# Nanobody mutations against a DUF721 domain-containing protein

The target is a DUF721 domain-containing protein from Wenzhouxiangellaceae.

Target sequence: MEDKPERNLEQVASADRRLQKLIEAGRLFDRLDRLVQPTLPEPARGHIRVACIEGRCLVLAAGSPAWASRARLLADSVLETVNRQLPEPLEQTRVIVVESMAR

Starting nanobody, numbered sequentially: QVQLQESGGGLVQPGGSLRLSCAASGLIYGVTAMSWYRQAPGKERELVATTLSYGGYTQYADSVKGRFTISRDNAKNTVSLQMNSLKPEDTAVYYCNLLLLVRGRIFNYWGQGTQVTVSS

The two are predicted to dock like this:
């Protein structure tokens, strides 16, 4: 819909501490995803992504059930990569399927 | 599509306690802020408490600080509000709110609300 203007996230964040913290966390997760991608086997890149962190659990998003199975096999390696970037290590991974990534 | 369902509202005497719960359903990934707002008759909706899925950020309105506690179960995408030492001025419809940030876009979801009435 064309009359739904997107605001600059930086301008919105300056007015709302809650939103500021949300955006900061999102930027961290985007950076972790970019660091993970070259560590994946080339066919898997873009199909398995860092989605977020919940508590001490790293959440990976996969573009299909097949990619989710692959992500589970790679999870320990991805977790190790991510943990080098964090002050406290994460302990678990969880894989979700997000089919919108695949298309 | 995300849907929010509140529960736990009701009628309680001053000094009493209630526990509100909000369950989010649907595919939720990325960074979320889950919050409780309230709106009393003739007043504007106000933030009561908020907590994020990452980073430990929690904030309370001054009027409820020390009496209300927000808690979150990320595995179930559920947020709760423990309300102790309730006062008549806490009477309002309480709304669950979820802000979701995915790939630079913010999505905002509201529940239908649950009535809390504090009266003798």
């Amino acid at each position: 819909m064309e009359d739904k203007p997107e605001r600059n996230l930086e301008q919105v964040a300056s007015a709302d501490r809650r939103l500021q913290k949300l955006i900061e966390a999102g930027r961290l997760f985007d950076r972790l995803d970019r660091l993970v991608q070259p560590t994946l086997p080339e066919p898997a890149r873009g199909h398995i992504r860092v989605a977020c962190i919940e508590g001490r659990c790293l959440v990976l998003a996969a573009g299909s059930p097949a990619w989710a199975s692959r992500a589970r096999l790679l999870a320990d390696s991805v977790l190790e990569t991510v943990n080098r970037q964090l002050p406290e290590p994460l302990e678990q991974t969880r894989v979700i399927v997000v089919e919108s990534m695949a298309r | 599509q995300v849907q929010l369902q509140e529960s736990g509202g009701g009628l309680v005497q001053p000094g009493g306690s209630l526990r509100l719960s909000c369950a989010a359903s649907g595919l939720i990934y990325g960074v979320t802020a889950m919050s409780w707002y309230r709106q009393a008759p003739g007043k504007e909706r106000e933030l009561v408490a908020t907590t994020l899925s990452y980073g430990g950020y929690t904030q309370y309105a001054d009027s409820v600080k020390g009496r209300f506690t927000i808690s979150r179960d990320n595995a179930k995408n559920t947020v709760s509000l423990q309300m102790n030492s309730l006062k008549p001025e806490d009477t309002a419809v309480y709304y669950c709110n979820l802000l979701l940030l995915v790939r630079g876009r913010i999505f905002n979801y509201w529940g239908q609300g649950t009535q809390v009435t504090v009266s003798s």

All structures here are computed, so every effect on binding is a prediction, not a measurement.

## CDR1 and CDR2

Problem: Binder Gly30, in CDR1, grazes target Ala51 and Cys52. What does Gly30Ile do?

Solution: It is predicted to impair binding. The mutant finds no reliable pose, perhaps because a branched side chain cannot fit beside this target strand. The starting sequence remains the working design.

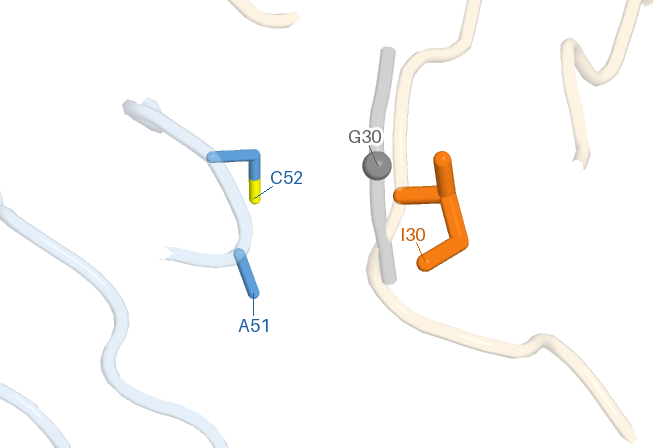
Gly30Ile near target Ala51 and Cys52, with the old side chain gray, the new one orange and target residues blue. Here and below, any dashes link polar atoms that lie close in one sampled model; some don't hold up in repeat predictions, and the text doesn't count them.

Problem: Binder Leu52, in CDR2, rests against target Lys21. How does Leu52Glu fare?

Solution: It is expected to hurt badly and is dropped. No dependable pose emerges. Glutamate could pair with lysine, but packing against lysine's hydrocarbon stem probably matters more.

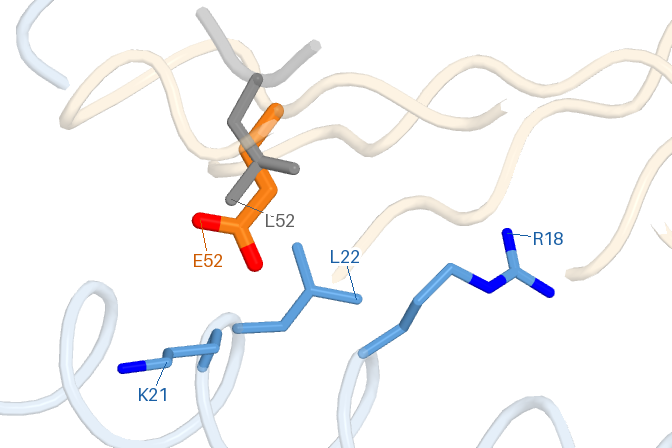
Leu52Glu with target Arg18, Lys21 and Leu22.

Problem: Binder Ala33, in CDR1, lies against target Arg18. What follows from Ala33Leu?

Solution: It is predicted to improve binding and enters the working design. Leu33 keeps the Arg18 contact, while binder Leu52 gains target Leu22 and binder Tyr57 loses target Arg17. Leucine may fill spare room along the helix.

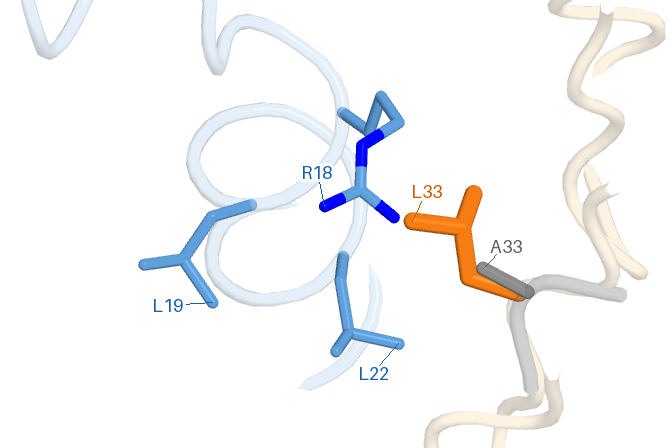
Ala33Leu with target Arg18, Leu19 and Leu22.

## Around target Leu22

Problem: Binder Leu101, in CDR3, presses on target Leu22. What is the effect of Leu101Arg?

Solution: The mutation is predicted to be strongly deleterious, so leucine stays. The pose becomes uncertain, plausibly because a charge replaces a hydrophobic contact.

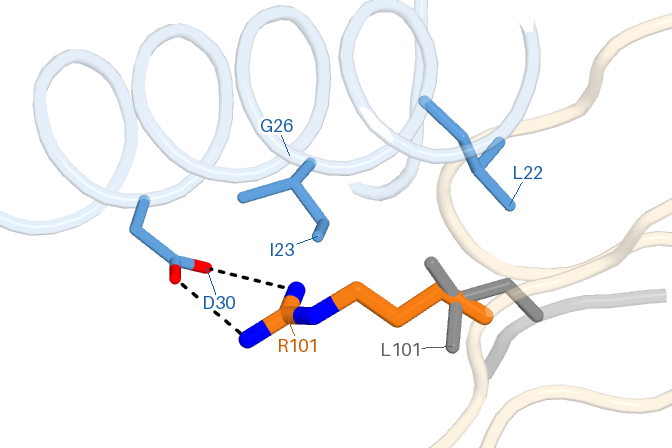
Leu101Arg with target Leu22, Ile23, Gly26 and Asp30.

Problem: Binder Thr32, in CDR1, just brushes target Leu22. What about Thr32Ser?

Solution: It is predicted to be neutral and is not adopted. Serine brushes the same residue, which binder Leu33 now also contacts. Threonine's methyl group seems to contribute little.

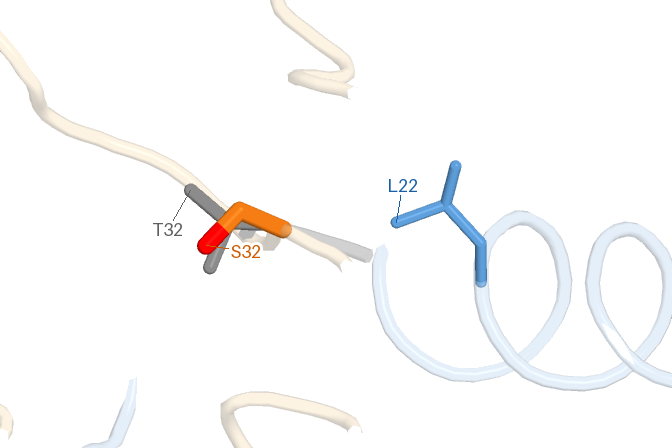
Thr32Ser with target Leu22.

Problem: Binder Val31, in CDR1, sits against target Leu22, Ala25 and Phe29. What does Val31Pro bring?

Solution: It is expected to help, and the working design takes it. Proline keeps those partners and adds target Gly26, while binder Leu33 gains target Leu22 and binder Leu101 gains target Ile23. The compact ring probably nestles where glycine leaves the helix surface open, and may stiffen the loop.

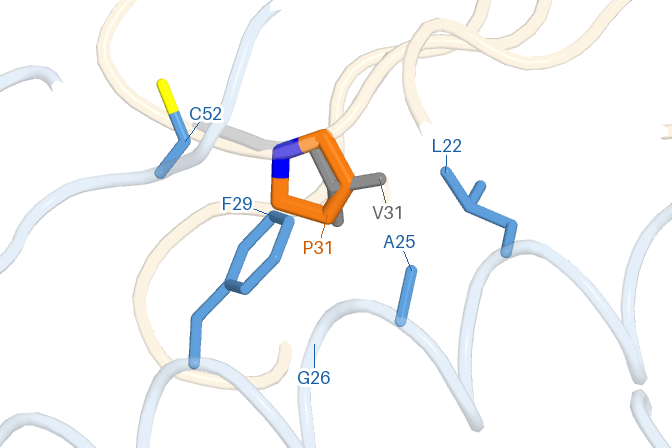
Val31Pro with target Leu22, Ala25, Gly26 and Phe29.

## The target's strands and helix face

Problem: Binder Tyr29, in CDR1, leans on target Val98 in the working design. How does Tyr29Ala compare?

Solution: It is predicted to be beneficial and is carried forward. Alanine makes only glancing contact with target Ala51, Ile96 and Val98, which does not explain the gain. The ring may have been awkward to accommodate.

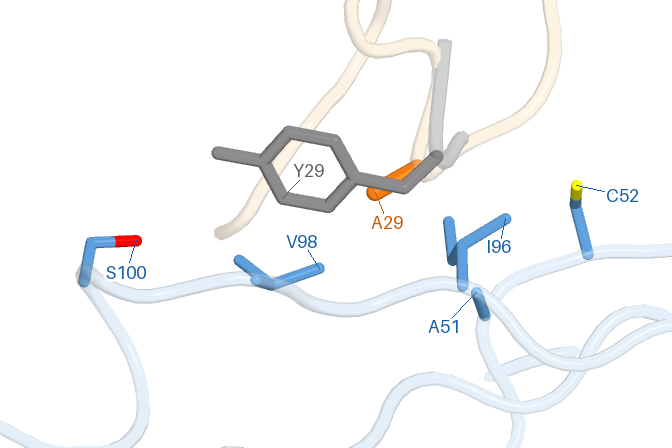
Tyr29Ala with target Ala51, Ile96 and Val98.

Problem: Binder Tyr57, in CDR2, covers target Arg18 and Lys21. What happens with Tyr57Leu?

Solution: This mutant is predicted to impair binding and is set aside. Leucine keeps both partners and binder Leu47 gains target Arg18, but binder Ile106 loses target Leu22. An aromatic face may suit these long, positive side chains better.

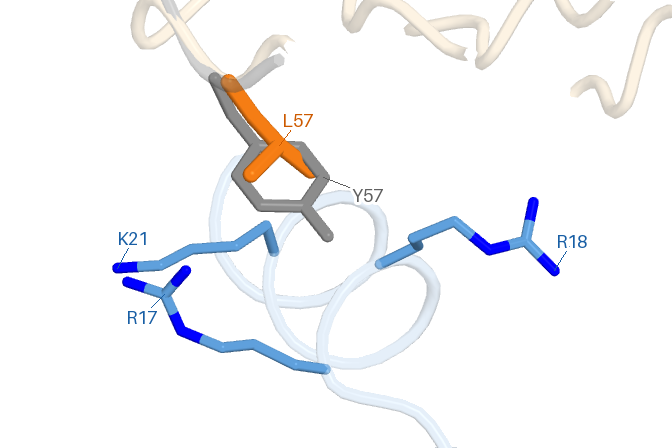
Tyr57Leu with target Arg17, Arg18 and Lys21.

Problem: Binder Leu101 still contacts target Leu22. What does Leu101Arg do now that the binder carries Ala29 and Pro31?

Solution: Again it is expected to hurt badly and is rejected. The binder shifts position, and arginine scarcely reaches target Leu22. Both attempts suggest that this spot needs a nonpolar side chain.

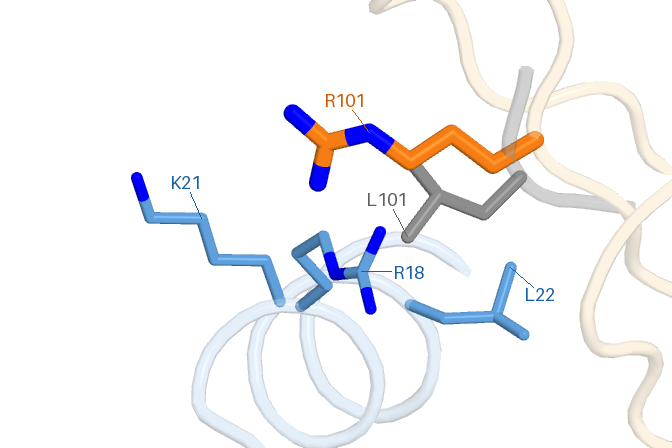
Leu101Arg with target Arg18, Lys21 and Leu22, the old binder laid onto the new pose.

Problem: Binder Ser53, in CDR2, skims target Ile53, Glu54 and Gly55. How does Ser53Ile turn out?

Solution: It is predicted to be deleterious, so serine stays. The new isoleucine holds no consistent target contact. A small polar residue may suit the loop's shape better.

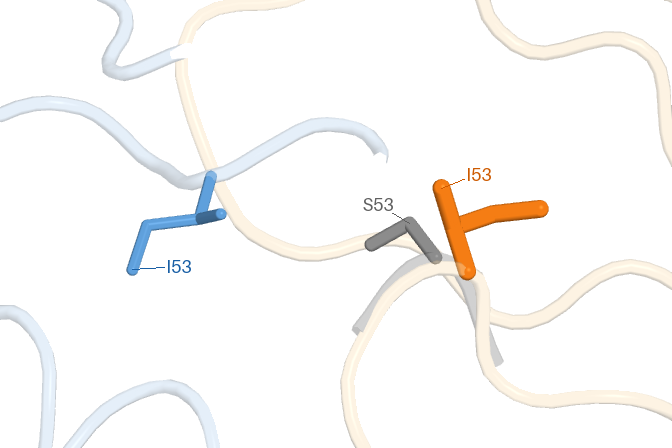
Binder mutation Ser53Ile with target Ile53.

Problem: Binder Tyr57 lies across target Arg18 and Lys21. What comes of Tyr57Arg?

Solution: It is predicted to impair binding severely and is discarded. Arginine makes no lasting contact, and although binder Gln59 gains target Arg18, binder Leu33 and Ile106 both lose target Leu22. Repulsion between positive charges probably compounds the loss of the ring.

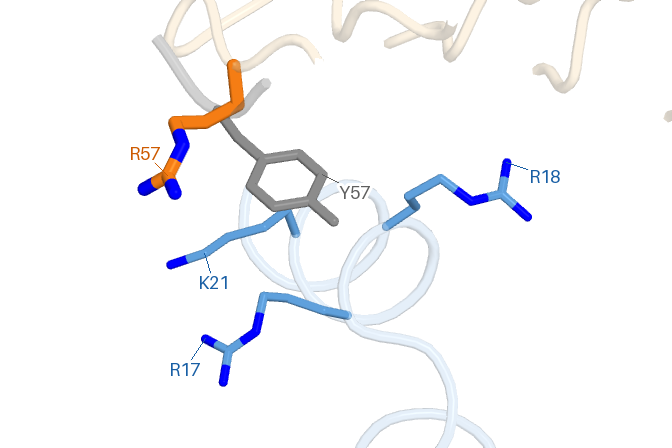
Tyr57Arg with target Arg17, Arg18 and Lys21.

Problem: Binder Leu27, in CDR1, fits against target Val98. Where does Leu27Phe lead?

Solution: It is expected to hurt, and leucine is retained. Phenylalanine loses target Val98 and only grazes Val97. The rigid ring apparently fits this strand less well.

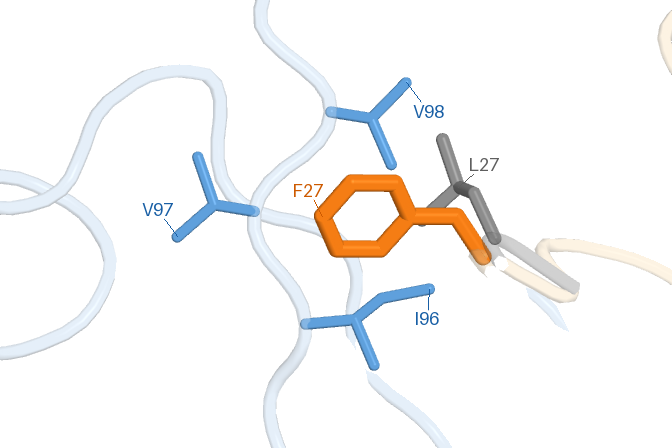
Leu27Phe with target Ile96, Val97 and Val98.

## CDR1 and CDR2 along the helix and nearby strand

Problem: Binder Pro31 contacts target Leu22, Ala25, Gly26 and Phe29. What does Pro31Trp do?

Solution: The mutation is predicted to be highly deleterious, so proline stays. No trustworthy pose is found. A site that accommodates valine and proline is probably too tight for tryptophan.

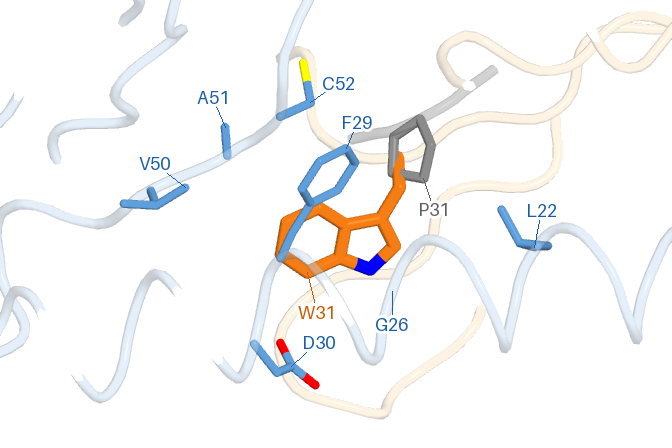
Pro31Trp with target Leu22, Gly26 and Phe29.

Problem: With binder Tyr57 still against target Arg18 and Lys21, how does Tyr57Phe compare?

Solution: It is predicted to be neutral, and the working design keeps tyrosine. Phenylalanine preserves both contacts, suggesting that the ring matters and the hydroxyl is dispensable.

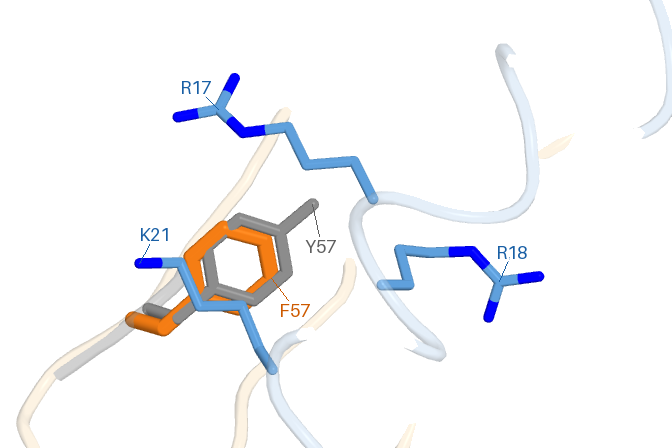
Tyr57Phe with target Arg17, Arg18 and Lys21.

Problem: Binder Gly30 lightly touches target Ala51 and Cys52. What is the effect of Gly30Glu?

Solution: It is expected to hurt greatly and is dropped. Glutamate only brushes target Cys52, and binder Pro31 loses target Gly26. Together with the isoleucine mutant, this suggests a need for glycine's small size or backbone freedom.

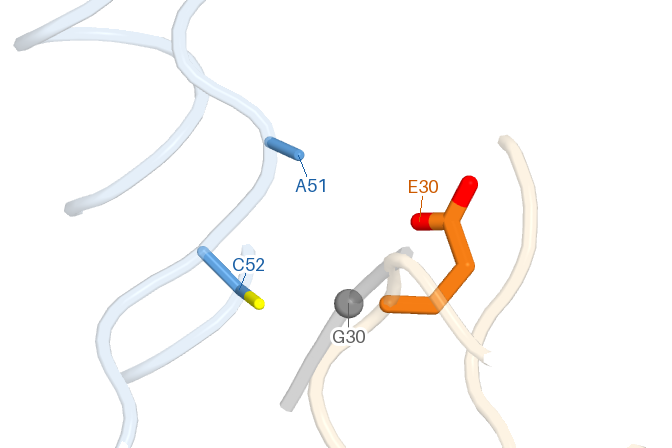
Gly30Glu with target Ala51 and Cys52.

Problem: Binder Leu52 now touches both Lys21 and Leu22 of the target. What follows from Leu52Trp?

Solution: It is predicted to impair binding sharply and is not kept. The mutant has no convincing pose. Given the glutamate result, the site seems to require both nonpolar character and moderate size.

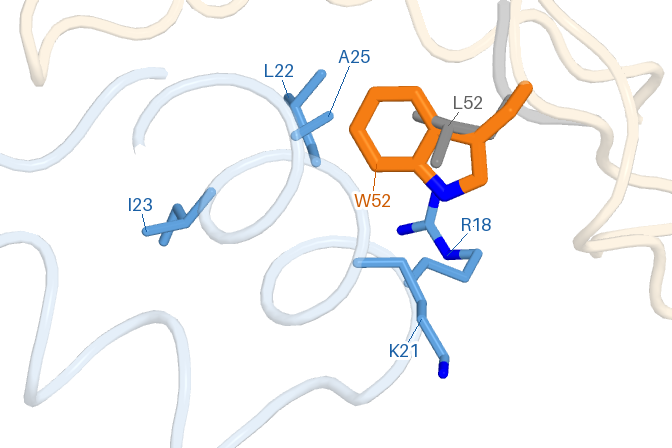
Leu52Trp with target Arg18, Lys21 and Leu22, the mutant laid onto the earlier design's pose.

Problem: Binder Tyr57 has target Arg18 and Lys21 as partners. How does Tyr57Glu fare?

Solution: It is predicted to be deleterious, so tyrosine remains. Glutamate keeps only target Lys21. Binder Gln59 gains target Arg18, but binder Pro31 loses target Gly26 and binder Ile106 loses target Leu22. Opposite charge apparently cannot replace aromatic packing.

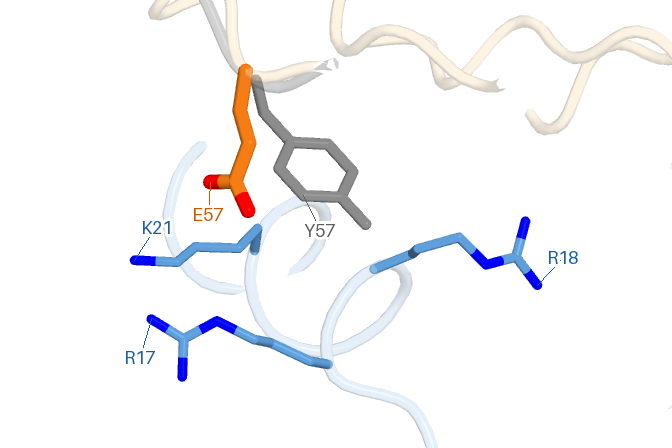
Tyr57Glu with target Arg17, Arg18 and Lys21.

## What the target wants

The best design combines Tyr29Ala, Val31Pro and Ala33Leu. It has a confidently modelled interface and is predicted to bind far better than the starting nanobody.

Its sequence: QVQLQESGGGLVQPGGSLRLSCAASGLIAGPTLMSWYRQAPGKERELVATTLSYGGYTQYADSVKGRFTISRDNAKNTVSLQMNSLKPEDTAVYYCNLLLLVRGRIFNYWGQGTQVTVSS

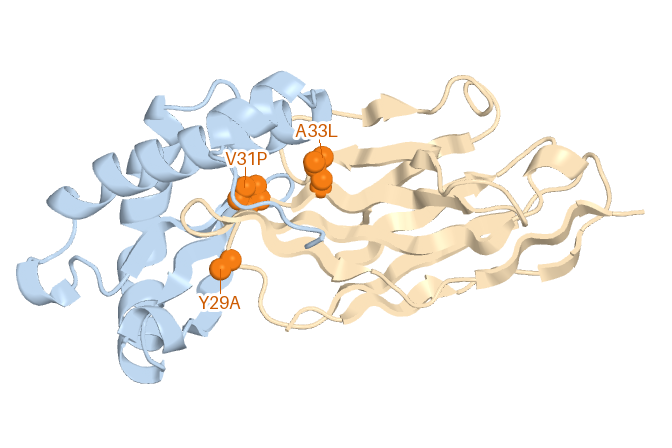
The final complex, with the target pale blue, the binder pale orange and side chains that differ from the start as orange spheres.

The predictions favor close, nonpolar packing around target Leu22, supplied by binder Pro31, Leu33, Leu52, Leu101 and Ile106. Position 31 suits a compact ring, and positions 33, 52 and 101 suit leucine. Target Arg18 and Lys21 are best met by an aromatic residue at binder position 57, either tyrosine or phenylalanine. Beside the target's strands, the models prefer leucine at binder position 27, alanine at 29, glycine at 30 and serine at 53.

Other contacts appear in the model but were not tested by mutation. Binder Tyr37 hydrogen-bonds to target Arg18, which binder Thr50 also touches. Binder Tyr54 rests on target Leu28, Phe29 and Ile53, and binder Asn74 meets target Glu54.

The predictions argue against the charged residues tried at binder positions 30, 52, 57 and 101, even where an opposite charge lies nearby, and against added bulk at 27, 30, 31, 52 and 53.